Designing a helical minibinder for a helix-turn-helix protein

The helical surface considered here mixes oily side chains with charged and polar ones. A binder must bury the first kind without stranding the second away from water and from hydrogen-bonding partners. The target is a helix-turn-helix DNA binding domain protein from Stormageddonvirus, and the sequence used may be just one domain of it. Every structure and every verdict on binding below comes from computation, not experiment.

Target sequence: MTAPDQPISLERALQLRKAGATIPRLARMTQLPVNEFQGELAALLFDKHPGVDSDTALALEQLDALTAGLWPKVVAGDPSAVSQVLNVASRREVLLSKPQRRTPSQKLDSAVAELVARTRGTYGEADDEGIEQS

Starting binder, 71 residues: SSEREREKAREVKEIFELIENVMELLKEYPAEEAIEIAISIFNILFPISKGDPEFVEKLRKAHEYYLKELQ

The binder's first two helices lie against a target helix running from P104 to Y123, and its second helix also reaches the target's N35 to E40. Each round mutates the baseline, the best design so far. Mutated positions always belong to the binder.

Round 1 changes V to I at position 12 and I to H at position 44. The result is far inferior by the score, with no reliable bound model. V12, in helix 1, only grazes target Y123, whereas I44, in helix 2, rests against target E36, G39, E40 and V116. A flat, polar histidine may fit that spot poorly, but the two mutations cannot be separated.

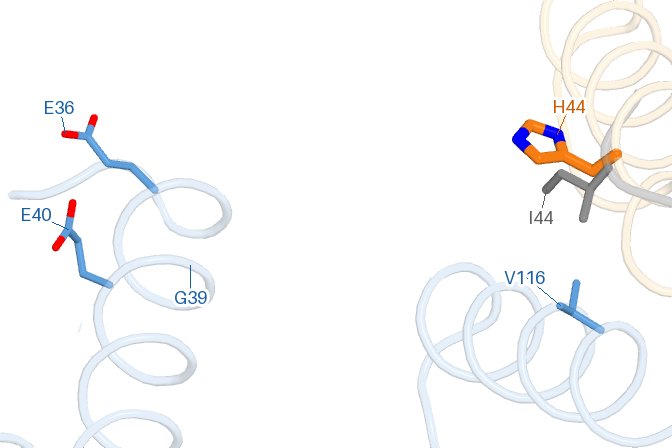
I to H at position 44 near target E36, G39, E40 and V116, with the old side chain gray, the new one orange and target residues blue. Here and below, any dashes link polar atoms that lie close in one sampled model; the text counts only contacts that most of the models share.

Round 2 again tries V to I at position 12, now with L to I at position 18. The variant underperforms badly in silico and has no dependable placement. L18, in helix 1, lies against target E114, L115 and R118, and isoleucine's branch near the backbone could spoil that fit. The mutation at position 12 is also suspect, being common to both rounds.

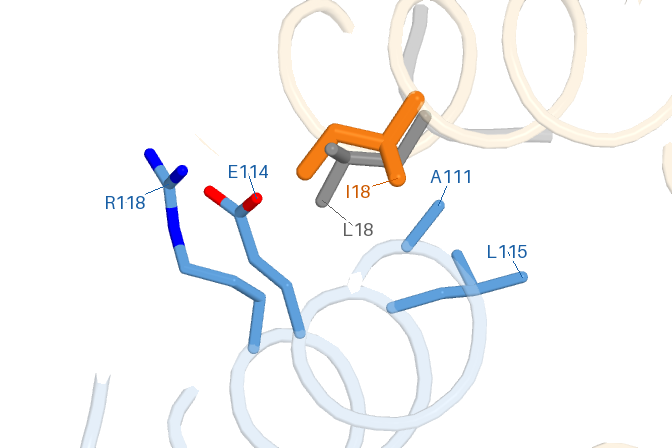
L to I at position 18, beside target E114, L115 and R118.

Round 3 combines E to D at position 14 with L to F at position 45, for a large predicted loss. The binding mode becomes uncertain. Aspartate may be too short to keep E14's salt bridge to target R118, and phenylalanine may crowd the place where L45 meets target L115, V116 and T119.

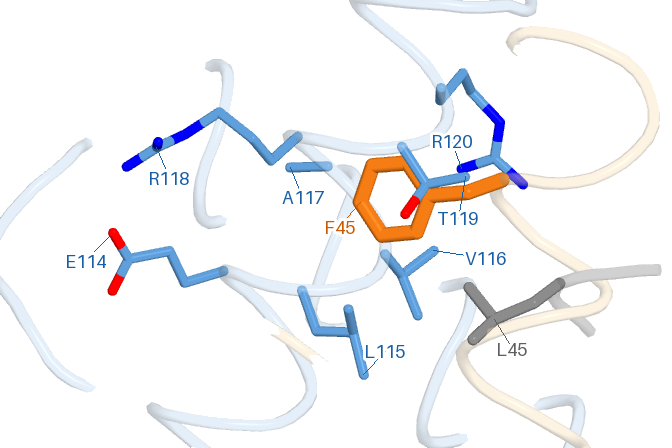
L to F at position 45, overlaid on the baseline pose near target L115, V116 and T119.

Round 4 makes S to D at position 40 and F to M at position 55, and the score is essentially unchanged. Aspartate gives up serine's contact with target N35, and binder N43 loses its hydrogen bond to target E36. In helix 3, methionine takes over the packing against target Y123, so an aromatic ring seems dispensable there. The baseline stays.

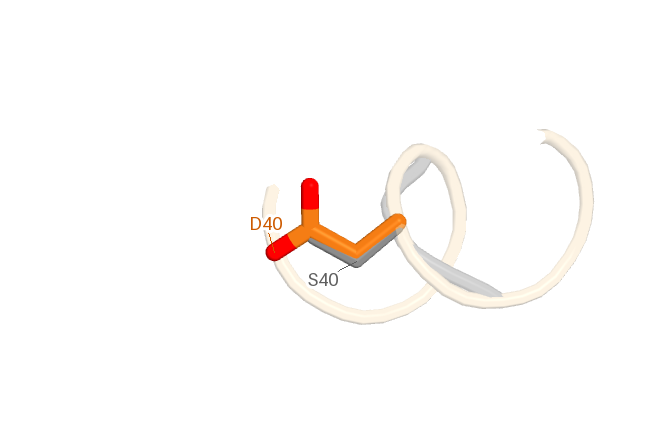
S to D at position 40, with the old binder overlaid on the new pose and no target residue near enough to draw.

Round 5 brings I to Q at position 15 and P to R at position 47. The modelled interface improves, and both mutations enter the baseline. I15 packs against target T119 and T122, while glutamine hydrogen-bonds to T122. Proline has no lasting target contact, while arginine touches target L32 and forms salt bridges with target E36 and E40. Both give polar groups a partner, and removing proline may also steady helix 2.

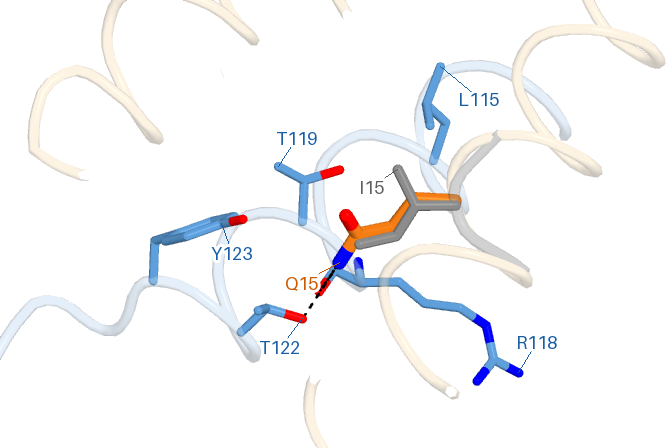
I to Q at position 15, near target T119 and T122.

Round 6 tests I to P at position 41 and F to L at position 55. The pair is predicted to destabilize the complex severely, leaving no trustworthy arrangement. I41 contacts target V112 from within helix 2, where proline would remove a backbone hydrogen bond. Leucine may also cover target Y123 less well than F55 does.

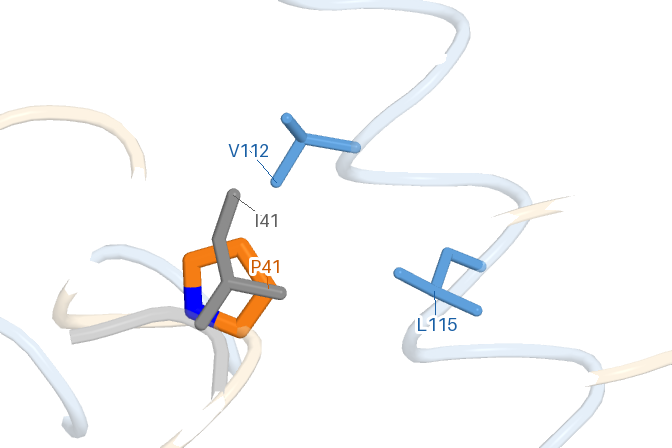
I to P at position 41, near target V112 and L115.

Round 7 introduces V to M at position 22 and Y to F at position 29. This design outperforms the baseline in silico and replaces it. Valine touches target A111 and V112, whereas the longer methionine reaches V112 and L115. In the loop after helix 1, tyrosine rests on target L108, and phenylalanine adds P104 and S105. Broader nonpolar packing plausibly explains the pair's advantage.

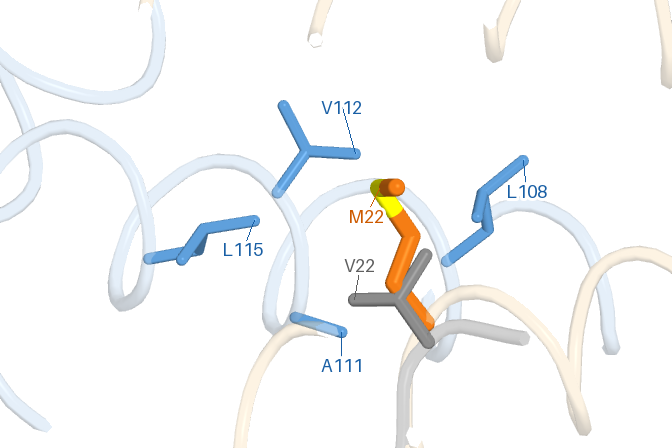
V to M at position 22, among target A111, V112 and L115.

Round 8 substitutes I to G at position 44 and L to I at position 45. The modelled interface deteriorates sharply, and no convincing complex emerges. These neighbors both pack on target V116. Glycine removes a side chain and loosens the helix, while isoleucine reshapes the surface facing target L115 and T119.

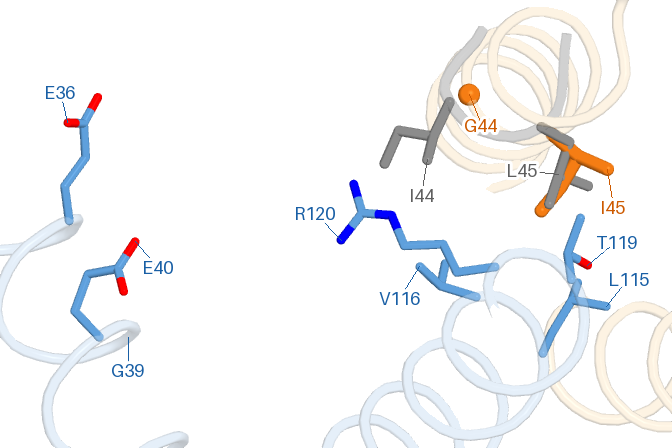
I to G at position 44 and L to I at position 45, facing target E40, L115, V116 and T119.

Round 9 pairs L to V at position 26 with F to I at position 55. A heavy predicted loss follows, with the binder's position unresolved. L26 covers target L108 and F55 covers target Y123, so the smaller side chains may weaken both ends of the interface.

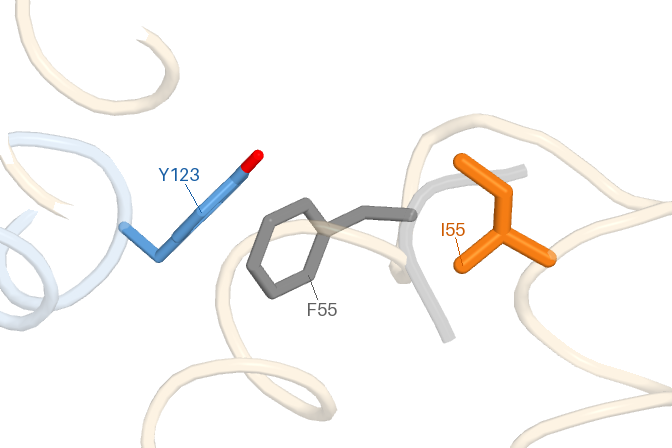
F to I at position 55, overlaid on the baseline pose beside target Y123.

Round 10 makes E to Y at position 28 and I to W at position 44. By the score the variant is greatly inferior, and its docking is unreliable. E28 only brushes target P104, so suspicion falls more on tryptophan, which is probably too bulky for the space between target G39 and V116.

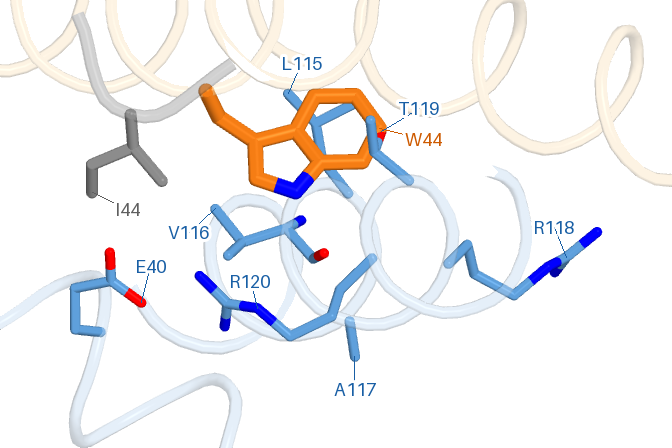
I to W at position 44, overlaid on the baseline pose near target E40, V116 and R120.

Round 11 tries K to Y at position 8 and I to V at position 44, and underperforms in silico. Tyrosine hardly reaches target Y123, against which lysine packs, and binder E11 loses its hydrogen bond to target T122. Valine keeps target E36, E40 and V116 but misses G39. Taken together, the variants at position 44 suggest a space suited to isoleucine, although none tests it alone.

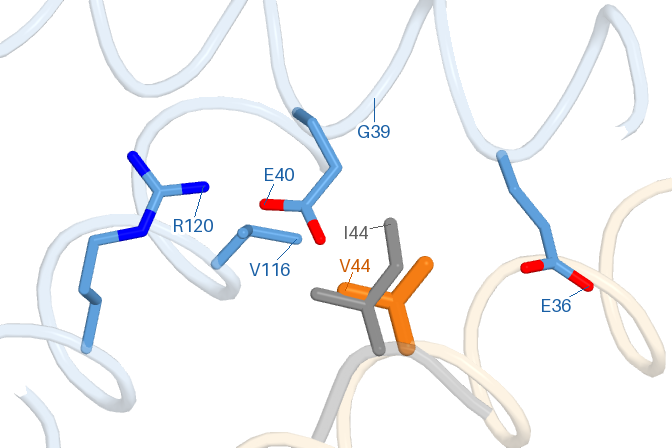
I to V at position 44, near target E36, G39, E40 and V116.

Round 12 changes I to L at position 37 and S to Y at position 40. The predicted loss is large, and no bound structure is credible. I37 touches target L108, and the small S40 sits against target N35 and E36, where a tyrosine ring may lack room.

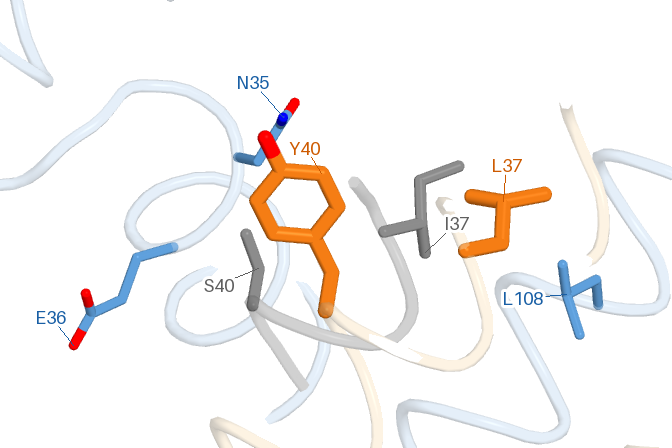
I to L at position 37 and S to Y at position 40, near target N35, E36 and L108.

Round 13 combines E to W at position 28 with E to S at the binder's position 36. The modelled interface deteriorates. Tryptophan loses glutamate's faint contact with target P104, while serine turns a glancing contact with target N35 into a hydrogen bond. These contacts do not explain the decline.

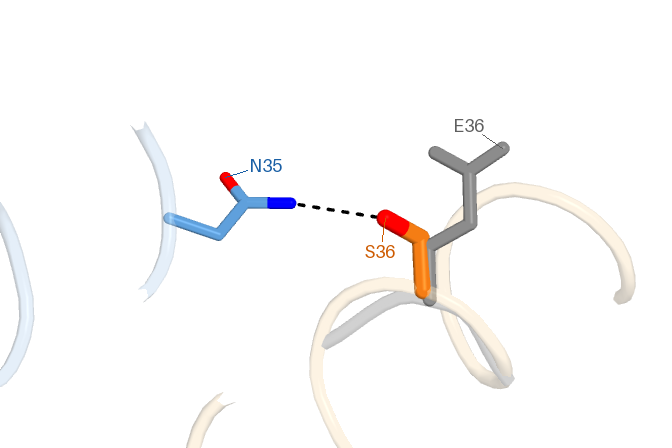
E to S at binder position 36, beside target N35.

Round 14 makes I to T at position 48 and F to W at position 55, which together are predicted to destabilize the complex. Threonine keeps isoleucine's contacts with target T119 and R120 but not Y123. Tryptophan still packs on Y123, but binder K8 no longer does, and binder E11 releases target T122. New hydrogen bonds from binder V12's backbone and Q15 apparently fail to compensate.

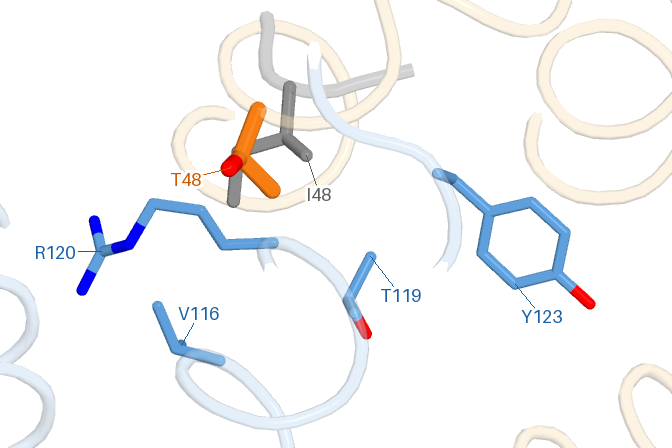
I to T at position 48, near target T119, R120 and Y123.

Round 15 brings I to W at position 37 and I to V at position 41. The outcome is a predicted gain, and both are carried forward. Tryptophan retains target L108 and also reaches N35, spanning the two parts of the site, while valine preserves the contact with target V112. Binder L25 leaves target L108. The smaller valine may make room for the ring, though neither mutation is tested alone.

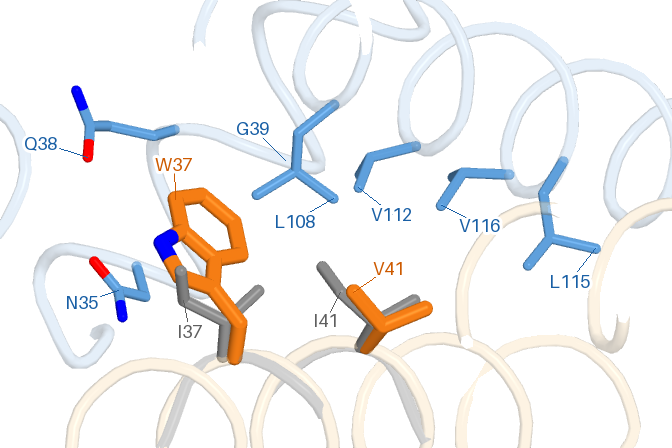
I to W at position 37 and I to V at position 41, near target N35, L108 and V112.

Round 16 tests K to R at position 8 and V to A at position 12. The variant scores about level with the baseline, which is kept. Arginine trades packing on target Y123 for a hydrogen bond to it and contact with T122, while alanine loses valine's marginal touch on Y123. Binder E11's hydrogen bond to target T122 disappears, perhaps offsetting the new one.

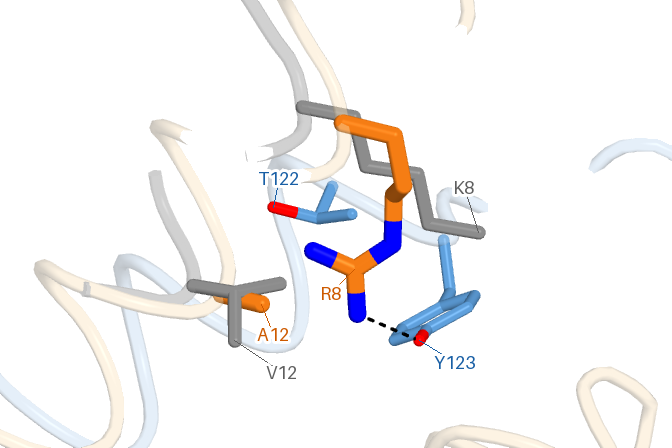
K to R at position 8 and V to A at position 12, beside target T122 and Y123.

Round 17 applies W to I at position 37 and R to N at position 47, and the result is far inferior by the score. Isoleucine holds target L108 but loses N35. Asparagine, short and neutral, forfeits the salt bridges to target E36 and E40. This supports the value of W37 and R47 as a pair, without dividing the credit.

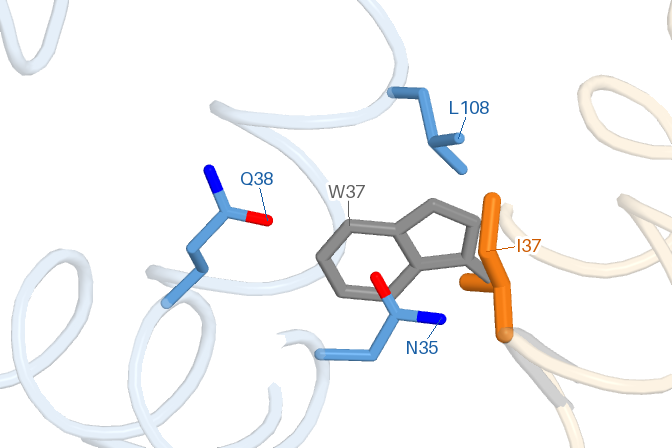
W to I at position 37, near target N35, Q38 and L108.

Round 18 changes E to Q at position 11 and L to V at position 25, with no appreciable predicted change, so neither is adopted. Glutamine keeps the hydrogen bond to target T122, which seems not to need a charge. Valine retains target K107 and adds L108. Binder E28 gains a salt bridge to target K107, while binder F29 loses target S105.

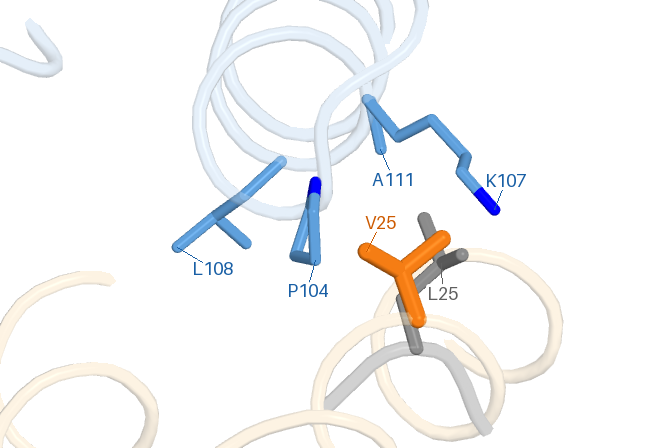
L to V at position 25, near target K107 and L108.

Round 19 makes Q to I at position 15 and F to E at position 55. The variant underperforms by a wide margin in silico, with no well-defined complex. Isoleucine cannot make glutamine's hydrogen bond to target T122, but the starting design docks with I15. The likelier cause is a charged glutamate replacing the nonpolar cover on target Y123.

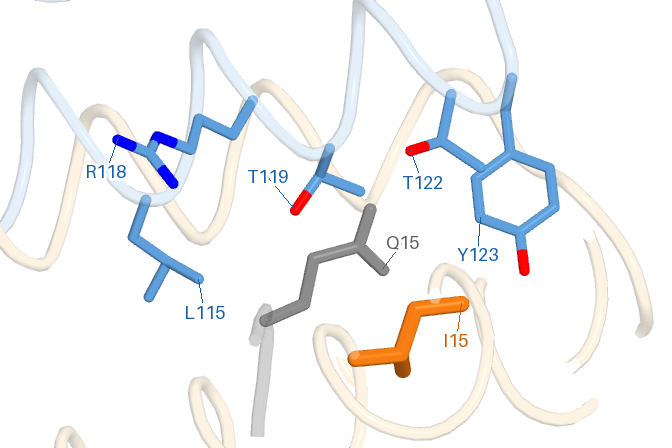
Q to I at position 15, overlaid on the baseline pose near target T119 and T122.

The best design is the baseline from round 15, carrying Q15, M22, F29, W37, V41 and R47. It is far superior to the start by the score, and its interface is predicted with confidence.

Final binder: SSEREREKAREVKEQFELIENMMELLKEFPAEEAIEWAISVFNILFRISKGDPEFVEKLRKAHEYYLKELQ

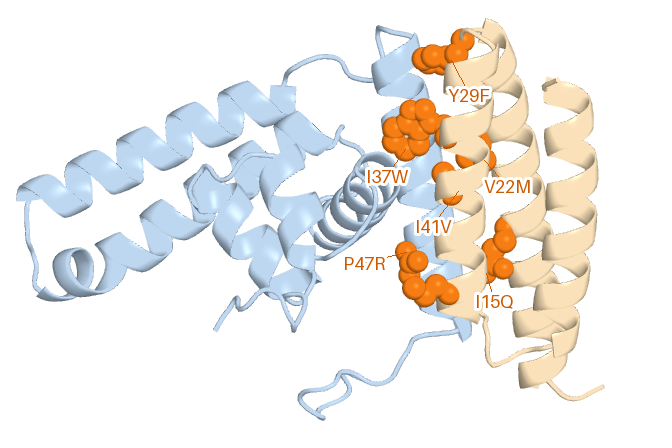
The final complex, with the target pale blue, the binder pale orange and side chains that differ from the start as orange spheres.

The predictions favor a nonpolar strip along target L108, V112, L115 and V116, supplied by binder L18, I19, M22, L26, V41, I44 and L45, with aromatic F29 and W37 at one end. At the other end, target Y123 is best covered by binder K8, I48 and F55, with methionine apparently tolerated at position 55. Around this strip they favor polar partners: binder R47 for target E36 and E40, binder E14 for target R118, and hydrogen-bonding side chains at positions 11 and 15 for target T122.

Because mutations come in pairs, the cautions are inferences. The predictions argue against reshaping positions 44 and 45, putting proline inside helix 2, adding bulk at position 40, shortening the side chains that form salt bridges, and placing a charge or a small branched side chain at position 55.